An aspartate sat at the centre of the site, on a helical surface where glutamates surrounded a strip of leucines and an isoleucine. The target was a MerR family transcriptional regulator from Bacillota.

Target sequence: MNITEAGKQTSLTPNTLRYYERIGLIPPVARNKGGTREYTSKDLCWIEFIKTMRSAGLSPETLIEYVALSQLGDTTLEARKDILELQREVLQEKLEFIQQTLARIDIKIENYRTDIYQKNHPSQNQKQEEADL

Starting minibinder, 76 residues: MSRRRRLEVKIELVFAVYRLIRERAARNPPTPESERREAAYLARAIELARAISTEPDPNPPIAELLDLIPDYARAN

The predicted pose of the binder on its target:
């Protein structure tokens, strides 16, 4: 498929697709006899993978090296695995931080829920004043 | 040294190794002799990189890998 169709399928502009290829963020795209880029299903898989990794927080620099390693064949499989293992650890830390933040938010929501209830039911206020510390 | 820090160091050094190989290949046409030197260099570099992850003390394999990179650059 041409760059316009590839852009539609990946939700990227032709300029972004050219830029990604130029900086090495995606593998080189083959040209047809007329010199026009011809995107394959494998090229589209690469583009979607890079989009996903970028949205997960992998830097362009790391992904450029990952793509370069993939061009060298099976000798780089361990290096590519190591990159993804490191990213997994980074994502796990972010997940734990988000979970801790949600727990703090839940406590605040419950405190507000209790405070609203006690303002609507004054006979319970004495218990809440002791808990507010 | 933590497992994550070992992995970060390993990845950085492996990137440097492969970058040097690519730069040298771009400057010089391959010969059977240069391909043998590259293969030996890469095999040693991979062995040292694995040692960074597996040895109780990662500093000796880190130091040796740091020396290997400029030694290859000077020889090739």
């Amino acid at each position: 498929m041409n760059i316009t169709e590839a852009g539609k399928q990946t939700s990227l502009t032709p300029n972004t697709l050219r830029y990604y290829e130029r900086i090495g963020l995606i593998p080189p795209v083959a040209r047809n006899k007329g010199g026009t880029r011809e995107y394959t299903s494998k090229d589209l898989c690469w583009i979607e993978f890079i989009k996903t990794m970028r949205s997960a927080g992998l830097s362009p620099e790391t992904l450029i090296e990952y793509v370069a390693l993939s061009q060298l064949g099976d000798t780089t499989l361990e290096a590519r695995k190591d990159i993804l293992e490191l990213q997994r650890e980074v994502l796990q830390e972010k997940l734990e931080f988000i979970q801790q933040t949600l727990a703090r938010i839940d406590i605040k929501i419950e405190n507000y829920r209790t405070d609203i209830y006690q303002k609507n039911h004054p006979s319970q206020n004495q218990k809440q004043e002791e808990a507010d510390l | 040294m933590s497992r994550r820090r070992r992995l970060e160091v390993k990845i950085e050094l492996v990137f440097a190794v492969y970058r040097l190989i690519r730069e040298r290949a771009a400057r010089n046409p391959p010969t059977p002799e240069s391909e043998r030197r590259e293969a030996a260099y890469l095999a040693r570099a991979i062995e040292l990189a694995r040692a960074i992850s597996t040895e109780p003390d990662p500093n000796p394999p880190i130091a040796e890998l740091l020396d290997l990179i400029p030694d290859y650059a000077r020889a090739n």

All structures and effects on binding described here were computed, not measured.

The binder's first helix laid Leu7, Ile11, Phe15 and Tyr18 along that strip, while its Lys10 paired with the central aspartate, target Asp82. Each trial made substitutions in the template, meaning the best binder so far.

In trial 1, p.Glu8Ile/p.Lys10Met reduced predicted binding. Binder Glu8 had rested on target Leu86, and Lys10 had formed salt bridges with target Glu78 and Asp82. The variant could not be placed reliably, plausibly because methionine offered those carboxylates no countercharge.

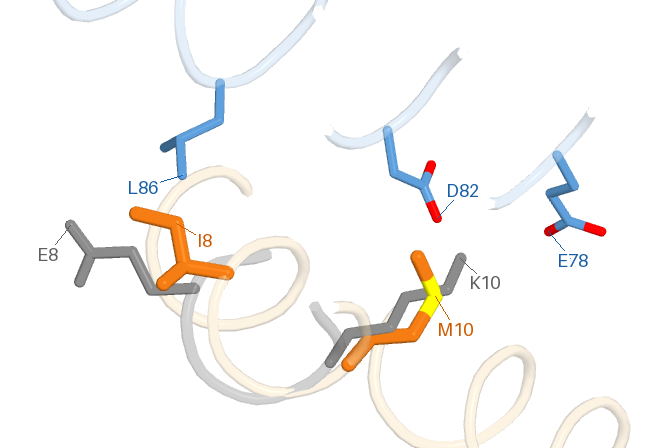
Substitutions p.Glu8Ile/p.Lys10Met overlaid on the template pose near target Glu78, Asp82 and Leu86, with old side chains gray, new ones orange and target residues blue. Only one of the repeated predictions is pictured each time, with dashes for its possible hydrogen bonds; the discussion ignores those that don't recur across predictions.

Trial 2 introduced p.Glu8Met/p.Ile11Phe/p.Phe15Tyr/p.Arg22Lys, giving what was expected to be a poorer binder than the template. Binder Ile11 had nestled among target Asp82, Ile83 and Leu86, and Phe15 against target Glu65, Leu69 and Ile83. Larger side chains may have crowded this stretch, but no dependable pose emerged to check.

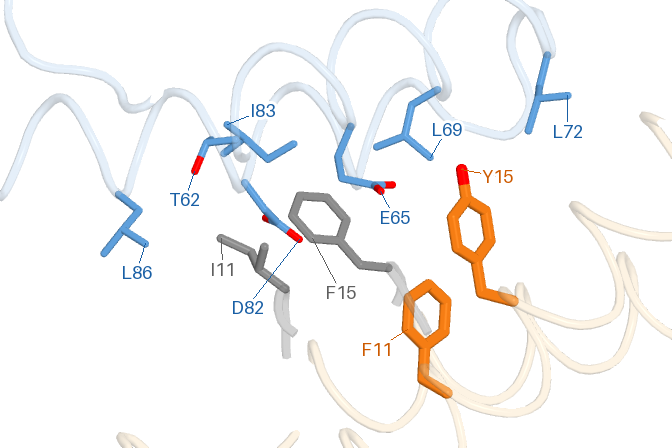
Overlay of p.Ile11Phe/p.Phe15Tyr on the template pose, near target Glu65, Leu69, Ile83 and Leu86.

As for p.Arg3Lys/p.Leu7Lys/p.Glu35Lys/p.Ala40Arg in trial 3, the variant was predicted to bind worse. Binder Arg3 had paired with target Glu89, and Leu7 had covered target Asp82, Glu85 and Leu86; the other two positions had no lasting contact. The new arrangement was uncertain, though lysine probably replaced leucine's hydrophobic surface poorly.

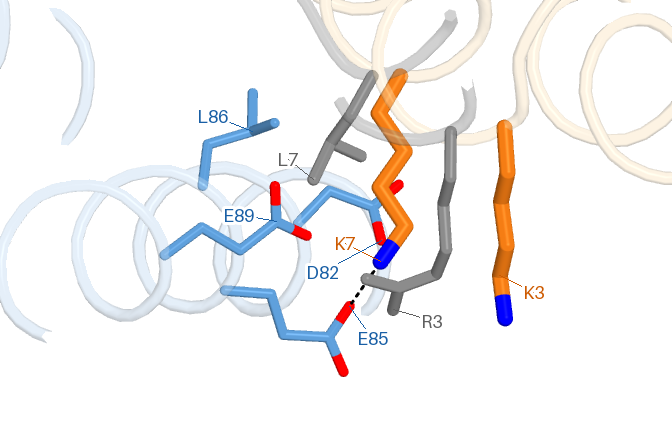
Substitutions p.Arg3Lys/p.Leu7Lys beside target Glu85, Leu86 and Glu89.

Prediction placed trial 4, p.Arg4Asp/p.Glu8Asp/p.Val14Ile/p.Phe15Trp, below the template. Binder Arg4 had paired with target Glu93, which would tend to repel an aspartate, and tryptophan added bulk at position 15. Without a trustworthy pose, neither could be singled out.

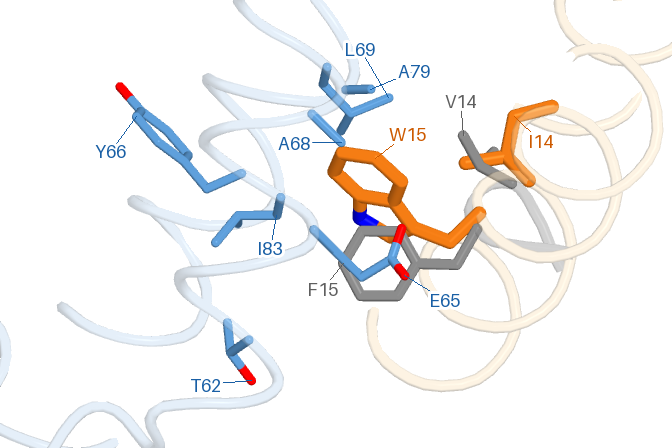
Overlay of p.Val14Ile/p.Phe15Trp on the template pose, near target Glu65, Leu69, Ala79 and Ile83.

Given p.Arg3Ala/p.Arg4Lys/p.Lys10Glu/p.Arg50Leu in trial 5, modelled binding dropped. Binder Arg3, Lys10 and Arg50 had together supplied salt bridges to target Glu89, Asp82 and Glu78. Removing two positive charges and reversing another probably suited this acidic face badly, and the variant found no convincing position.

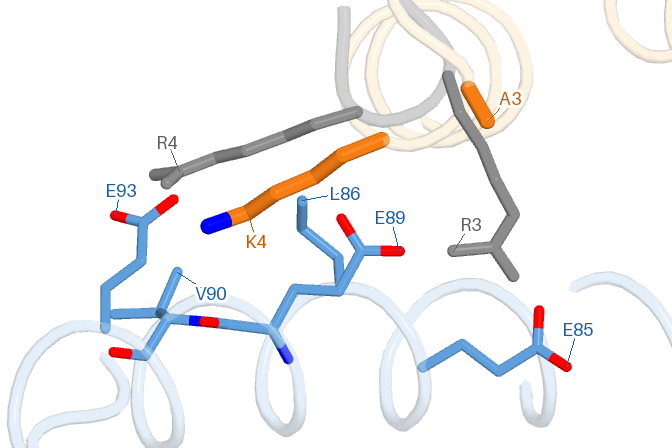
Overlay of p.Arg3Ala/p.Arg4Lys on the template pose, near target Leu86, Glu89 and Glu93.

In trial 6, p.Phe15Val/p.Ala25Arg greatly boosted predicted binding. Valine kept the contact with target Glu65 but no longer reached Leu69 or Ile83. Further along the binder helix, Arg22 settled onto target Leu72, which the new Arg25 only grazed. Removing the ring may have let the helix seat better. Both substitutions were carried into the new template.

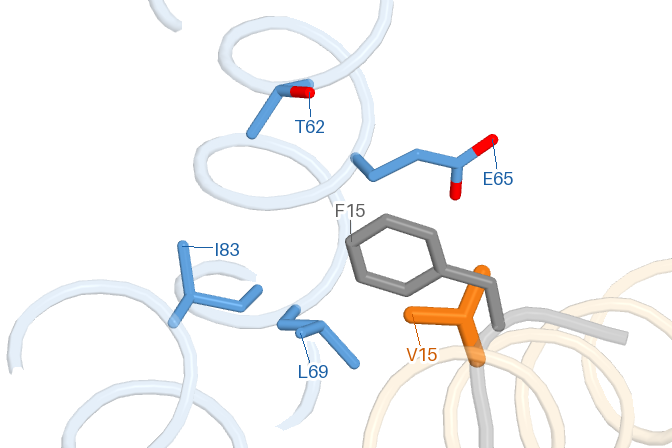
Substitution p.Phe15Val beside target Glu65, Leu69 and Ile83.

Trial 7 made p.Val15Phe/p.Arg24Val: by prediction, a poorer binder than the template. The restored ring regained target Leu69 and Ile83, while binder position 24 stayed off the interface. Phenylalanine was therefore the likelier cause, even though it touched more of the target.

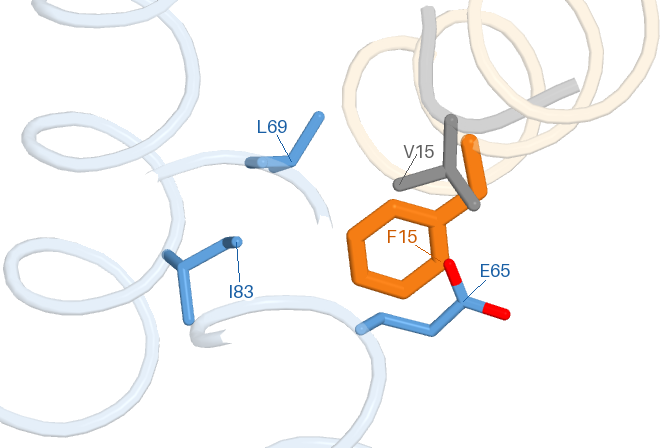
Substitution p.Val15Phe beside target Glu65, Leu69 and Ile83.

The p.Val14Glu/p.Val15Phe variant of trial 8 was expected to bind about as well as the template, which was kept. Binder Val14 had only brushed target Ala79, whereas Glu14 lay against both Ala79 and Asp82. Phe15 reached target Ile83, and binder Arg50 lost target Glu78. The glutamate may have offset the ring's cost, despite approaching a like charge.

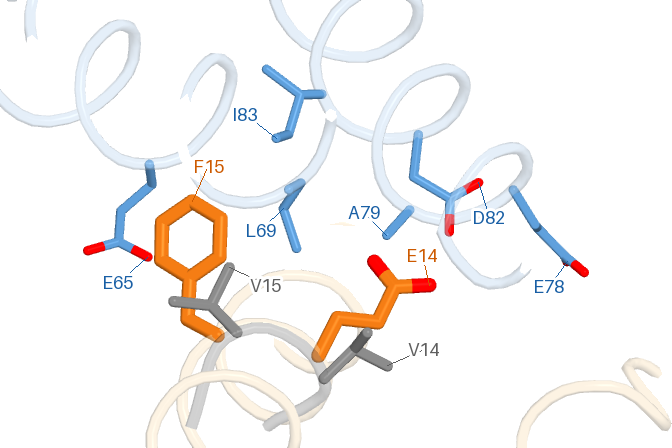
Substitutions p.Val14Glu/p.Val15Phe beside target Glu65, Ala79, Asp82 and Ile83.

Modelling put trial 9, p.Ile11Val/p.Val14Glu/p.Val15Ile/p.Glu35Gln, far above the template. Binder Val11 kept target Asp82 and Ile83 but released Leu86, Ile15 stayed on target Glu65, and Gln35 made no stable contact. Binder Glu14 and Tyr18 both closed onto target Ala79, so tighter packing there may have helped. Yet Glu14 also sat near target Glu78 and Asp82, and the contacts did not explain why that was tolerated. All four substitutions entered the template.

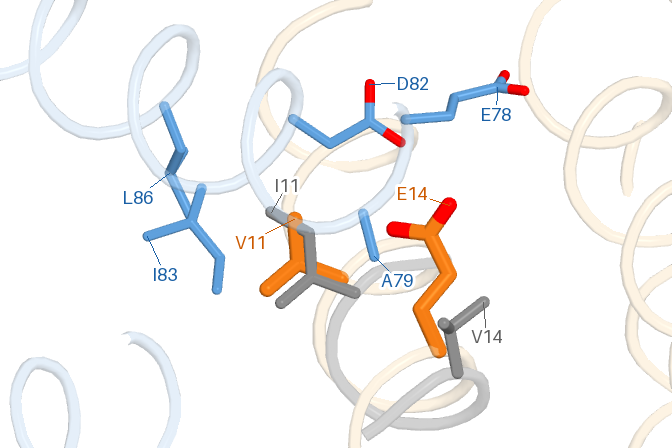
Substitutions p.Ile11Val/p.Val14Glu beside target Glu78, Ala79, Asp82 and Ile83.

With p.Arg3Lys/p.Asn28Arg/p.Gln35Glu/p.Asp67Glu in trial 10, computed binding fell steeply. Of these binder positions, only Arg3 had held the target, through a salt bridge to its Glu89. The shorter lysine may have bridged less well, but the complex was too uncertain to exclude effects from the other substitutions.

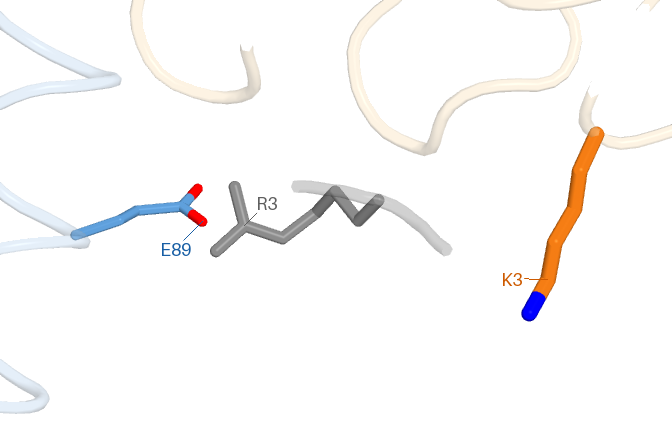
Overlay of p.Arg3Lys on the template pose, near target Glu89.

In trial 11, p.Val11Ile/p.Ile15Phe sharply reduced predicted binding. The larger side chains reached target Leu86 and Ile83 respectively, but binder Tyr18 came away from target Ala79. Added bulk in the middle of the helix may have disturbed packing a turn further on.

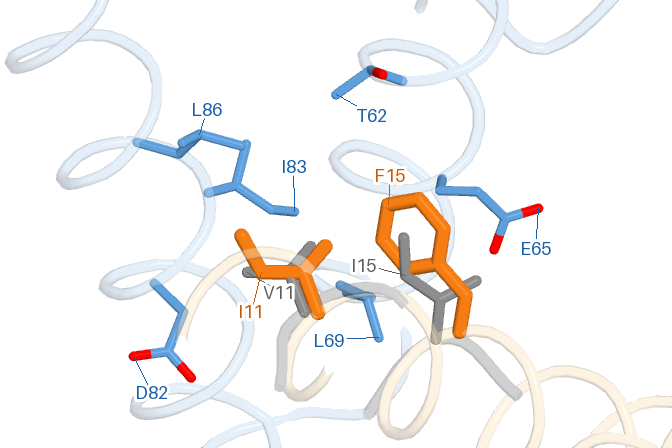
Substitutions p.Val11Ile/p.Ile15Phe beside target Glu65, Asp82, Ile83 and Leu86.

Trial 12, p.Val11Leu/p.Arg19Lys/p.Arg22Gly/p.Arg25Lys, gave a much poorer predicted binder than the template. Binder Arg19 and Arg22 had both paired with target Glu65, and Arg22 had also lain across target Ala68 and Leu72. Glycine would forfeit those Arg22 contacts and could loosen the helix, although there was no reliable pose to confirm it.

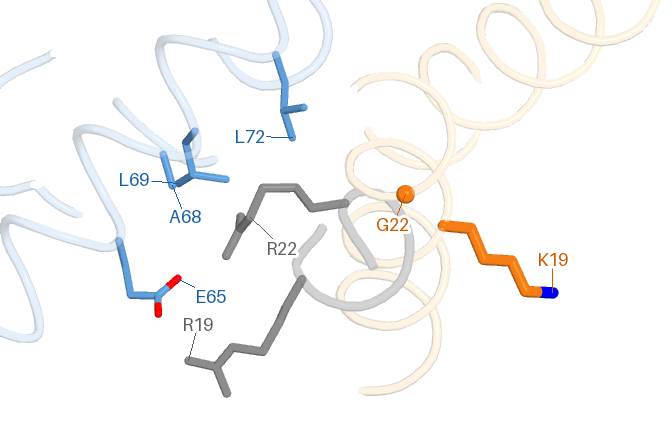
Overlay of p.Arg19Lys/p.Arg22Gly on the template pose, near target Glu65, Ala68 and Leu72.

As for p.Glu8Trp/p.Ile15His/p.Tyr18Ile/p.Ile46Tyr in trial 13, it was predicted to bind far worse. Replacing binder Tyr18 gave up target Leu72, Ala79 and a hydrogen bond to the Thr75 backbone. Binder Lys10 and Arg19 also lost their bridges to target Glu78 and Glu65. New hydrogen bonds, from His15 to target Glu65 and from Tyr46 to the target's Thr75 backbone, apparently did not compensate.

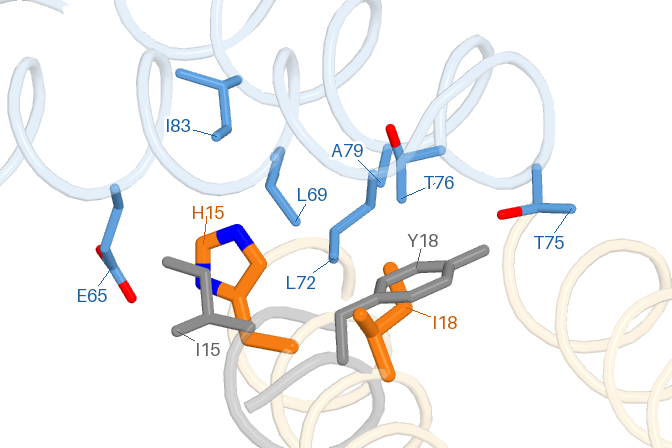
Substitutions p.Ile15His/p.Tyr18Ile beside target Glu65, Leu69, Leu72 and Thr75.

The calculation ranked trial 14, p.Ile15Phe/p.Tyr18Phe/p.Arg25Lys/p.Pro70Ala, below the template. Binder Phe18 still lay on target Leu69, Leu72 and Thr76, but it lost Ala79 and had no hydroxyl for the Thr75 backbone. Neither Lys25 nor Ala70 of the binder held the target. Because Phe15 returned at the same time, the hydroxyl's own worth remained unclear.

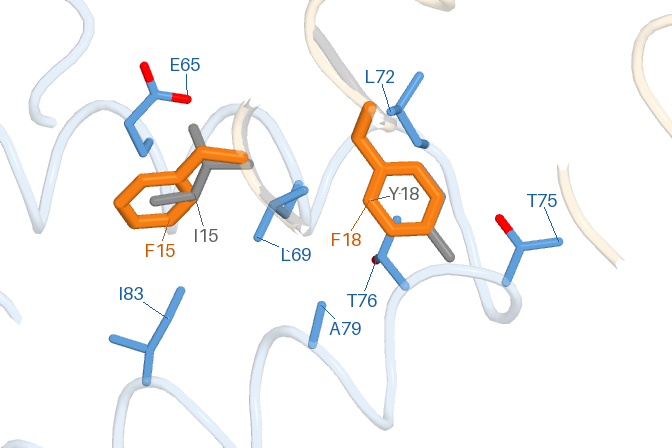
Substitutions p.Ile15Phe/p.Tyr18Phe beside target Leu69, Thr75, Thr76 and Ile83.

Given p.Arg3Lys/p.Leu7Lys/p.Arg19Val/p.Ile46Met in trial 15, modelled binding dropped a long way. Binder Lys3 failed to hold target Glu89, Val19 scarcely reached target Glu65, and Met46 lay clear. Lys7 gained a salt bridge to target Glu85 but left Asp82. The new ion pair seemingly could not repay the lost arginine bridges and leucine packing.

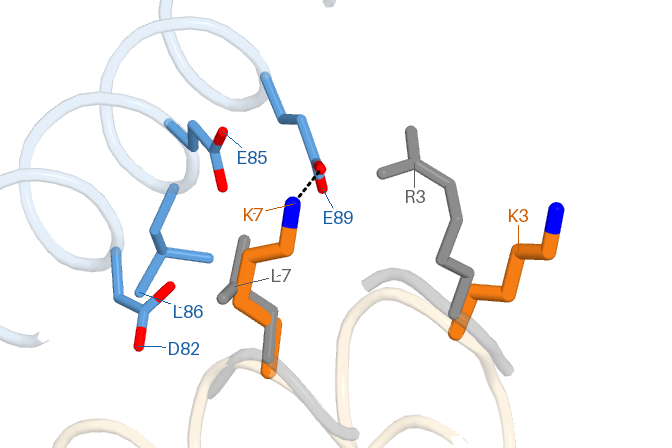
Substitutions p.Arg3Lys/p.Leu7Lys beside target Asp82, Glu85, Leu86 and Glu89.

In trial 16, p.Val11Ile/p.Arg24Val left predicted binding essentially unaltered, and the template stood. Binder Ile11 regained target Leu86, while Val24 remained outside the interface. This tolerance pointed to Phe15 as the main liability in trials 7 and 11. Binder Tyr18 lost target Ala79 here too, so that loss alone could not explain trial 11.

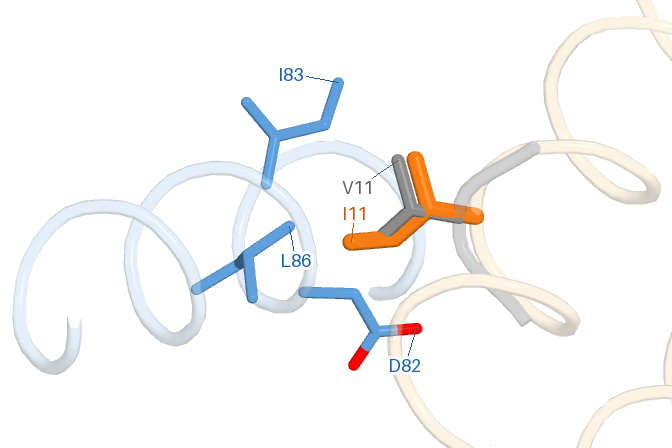
Substitution p.Val11Ile beside target Asp82, Ile83 and Leu86.

Trial 17 brought p.Arg3Lys/p.Glu14Gln/p.Tyr72Phe/p.Ala75Ser, expected to make a far poorer binder than the template. Gln14 exchanged the like-charge approach for a hydrogen bond to target Asp82, which looked favorable on paper. However, Lys3 again missed target Glu89, while binder positions 72 and 75 stayed out of contact. The lost bridge was a plausible cause, but it could not be separated from the other changes.

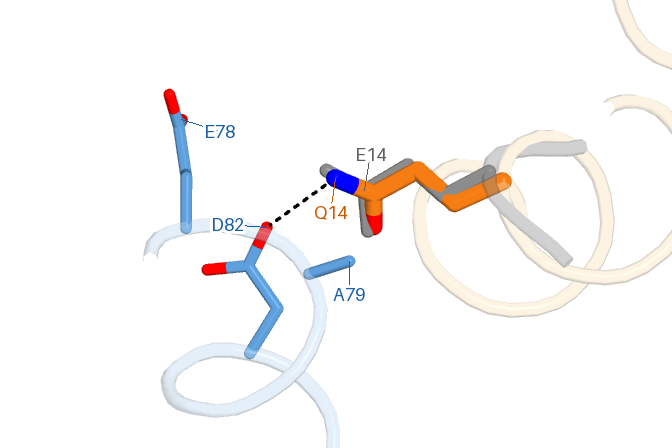
Substitution p.Glu14Gln beside target Glu78, Ala79 and Asp82.

The p.Val11Lys/p.Ile15His variant of trial 18 was computed to bind much worse. Binder Val11 had fitted against target Asp82 and Ile83, and Ile15 against target Glu65. No credible pose remained. Despite the nearby acids, these positions probably needed nonpolar packing, since partly burying a charged or polar group costs it its hydration.

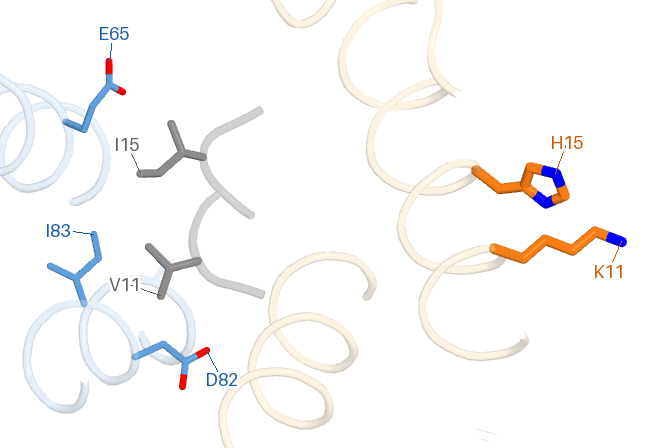
Overlay of p.Val11Lys/p.Ile15His on the template pose, near target Glu65, Asp82 and Ile83.

The best design overall came from trial 9 and differed from the start by p.Ile11Val/p.Val14Glu/p.Phe15Ile/p.Ala25Arg/p.Glu35Gln. It was predicted to bind far better than the start, with a confidently modelled interface.

Final sequence: MSRRRRLEVKVELEIAVYRLIRERRARNPPTPESQRREAAYLARAIELARAISTEPDPNPPIAELLDLIPDYARAN

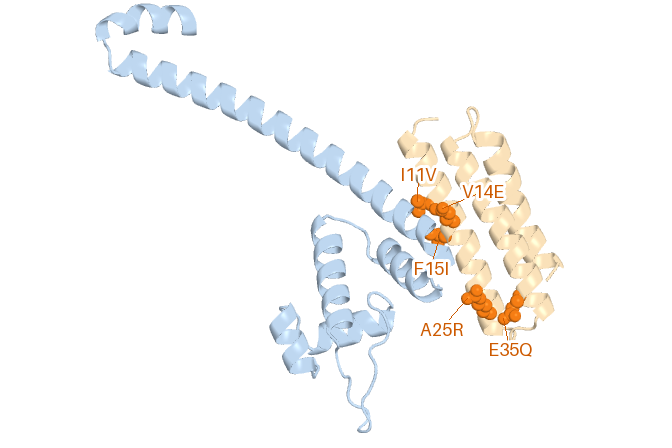
The whole final complex, with the target pale blue, the binder pale orange and side chains that differ from the start as orange spheres.

The predictions favored a binder helix with a compact aliphatic centre and long basic side chains around it. Binder Arg3 and Arg4 met target Glu89 and Glu93, Lys10 met target Glu78 and Asp82, and Arg19 and Arg22 shared target Glu65. From the second helix, Arg50 also reached target Glu78.

In the binder's centre, the preference was for leucine at 7, valine or isoleucine at 11 and 15, and tyrosine at 18, whose ring covered target Leu69 and Leu72 while its hydroxyl bonded to the Thr75 backbone. Glutamate at 14 appeared useful despite its charge, though it was never tried alone. The changes to avoid, all judged from combined substitutions, were aromatic rings at 15, lysine at 3, 7 or 11, leucine or phenylalanine at 11, replacement of Tyr18, and removal of the positive charges facing the target's acids.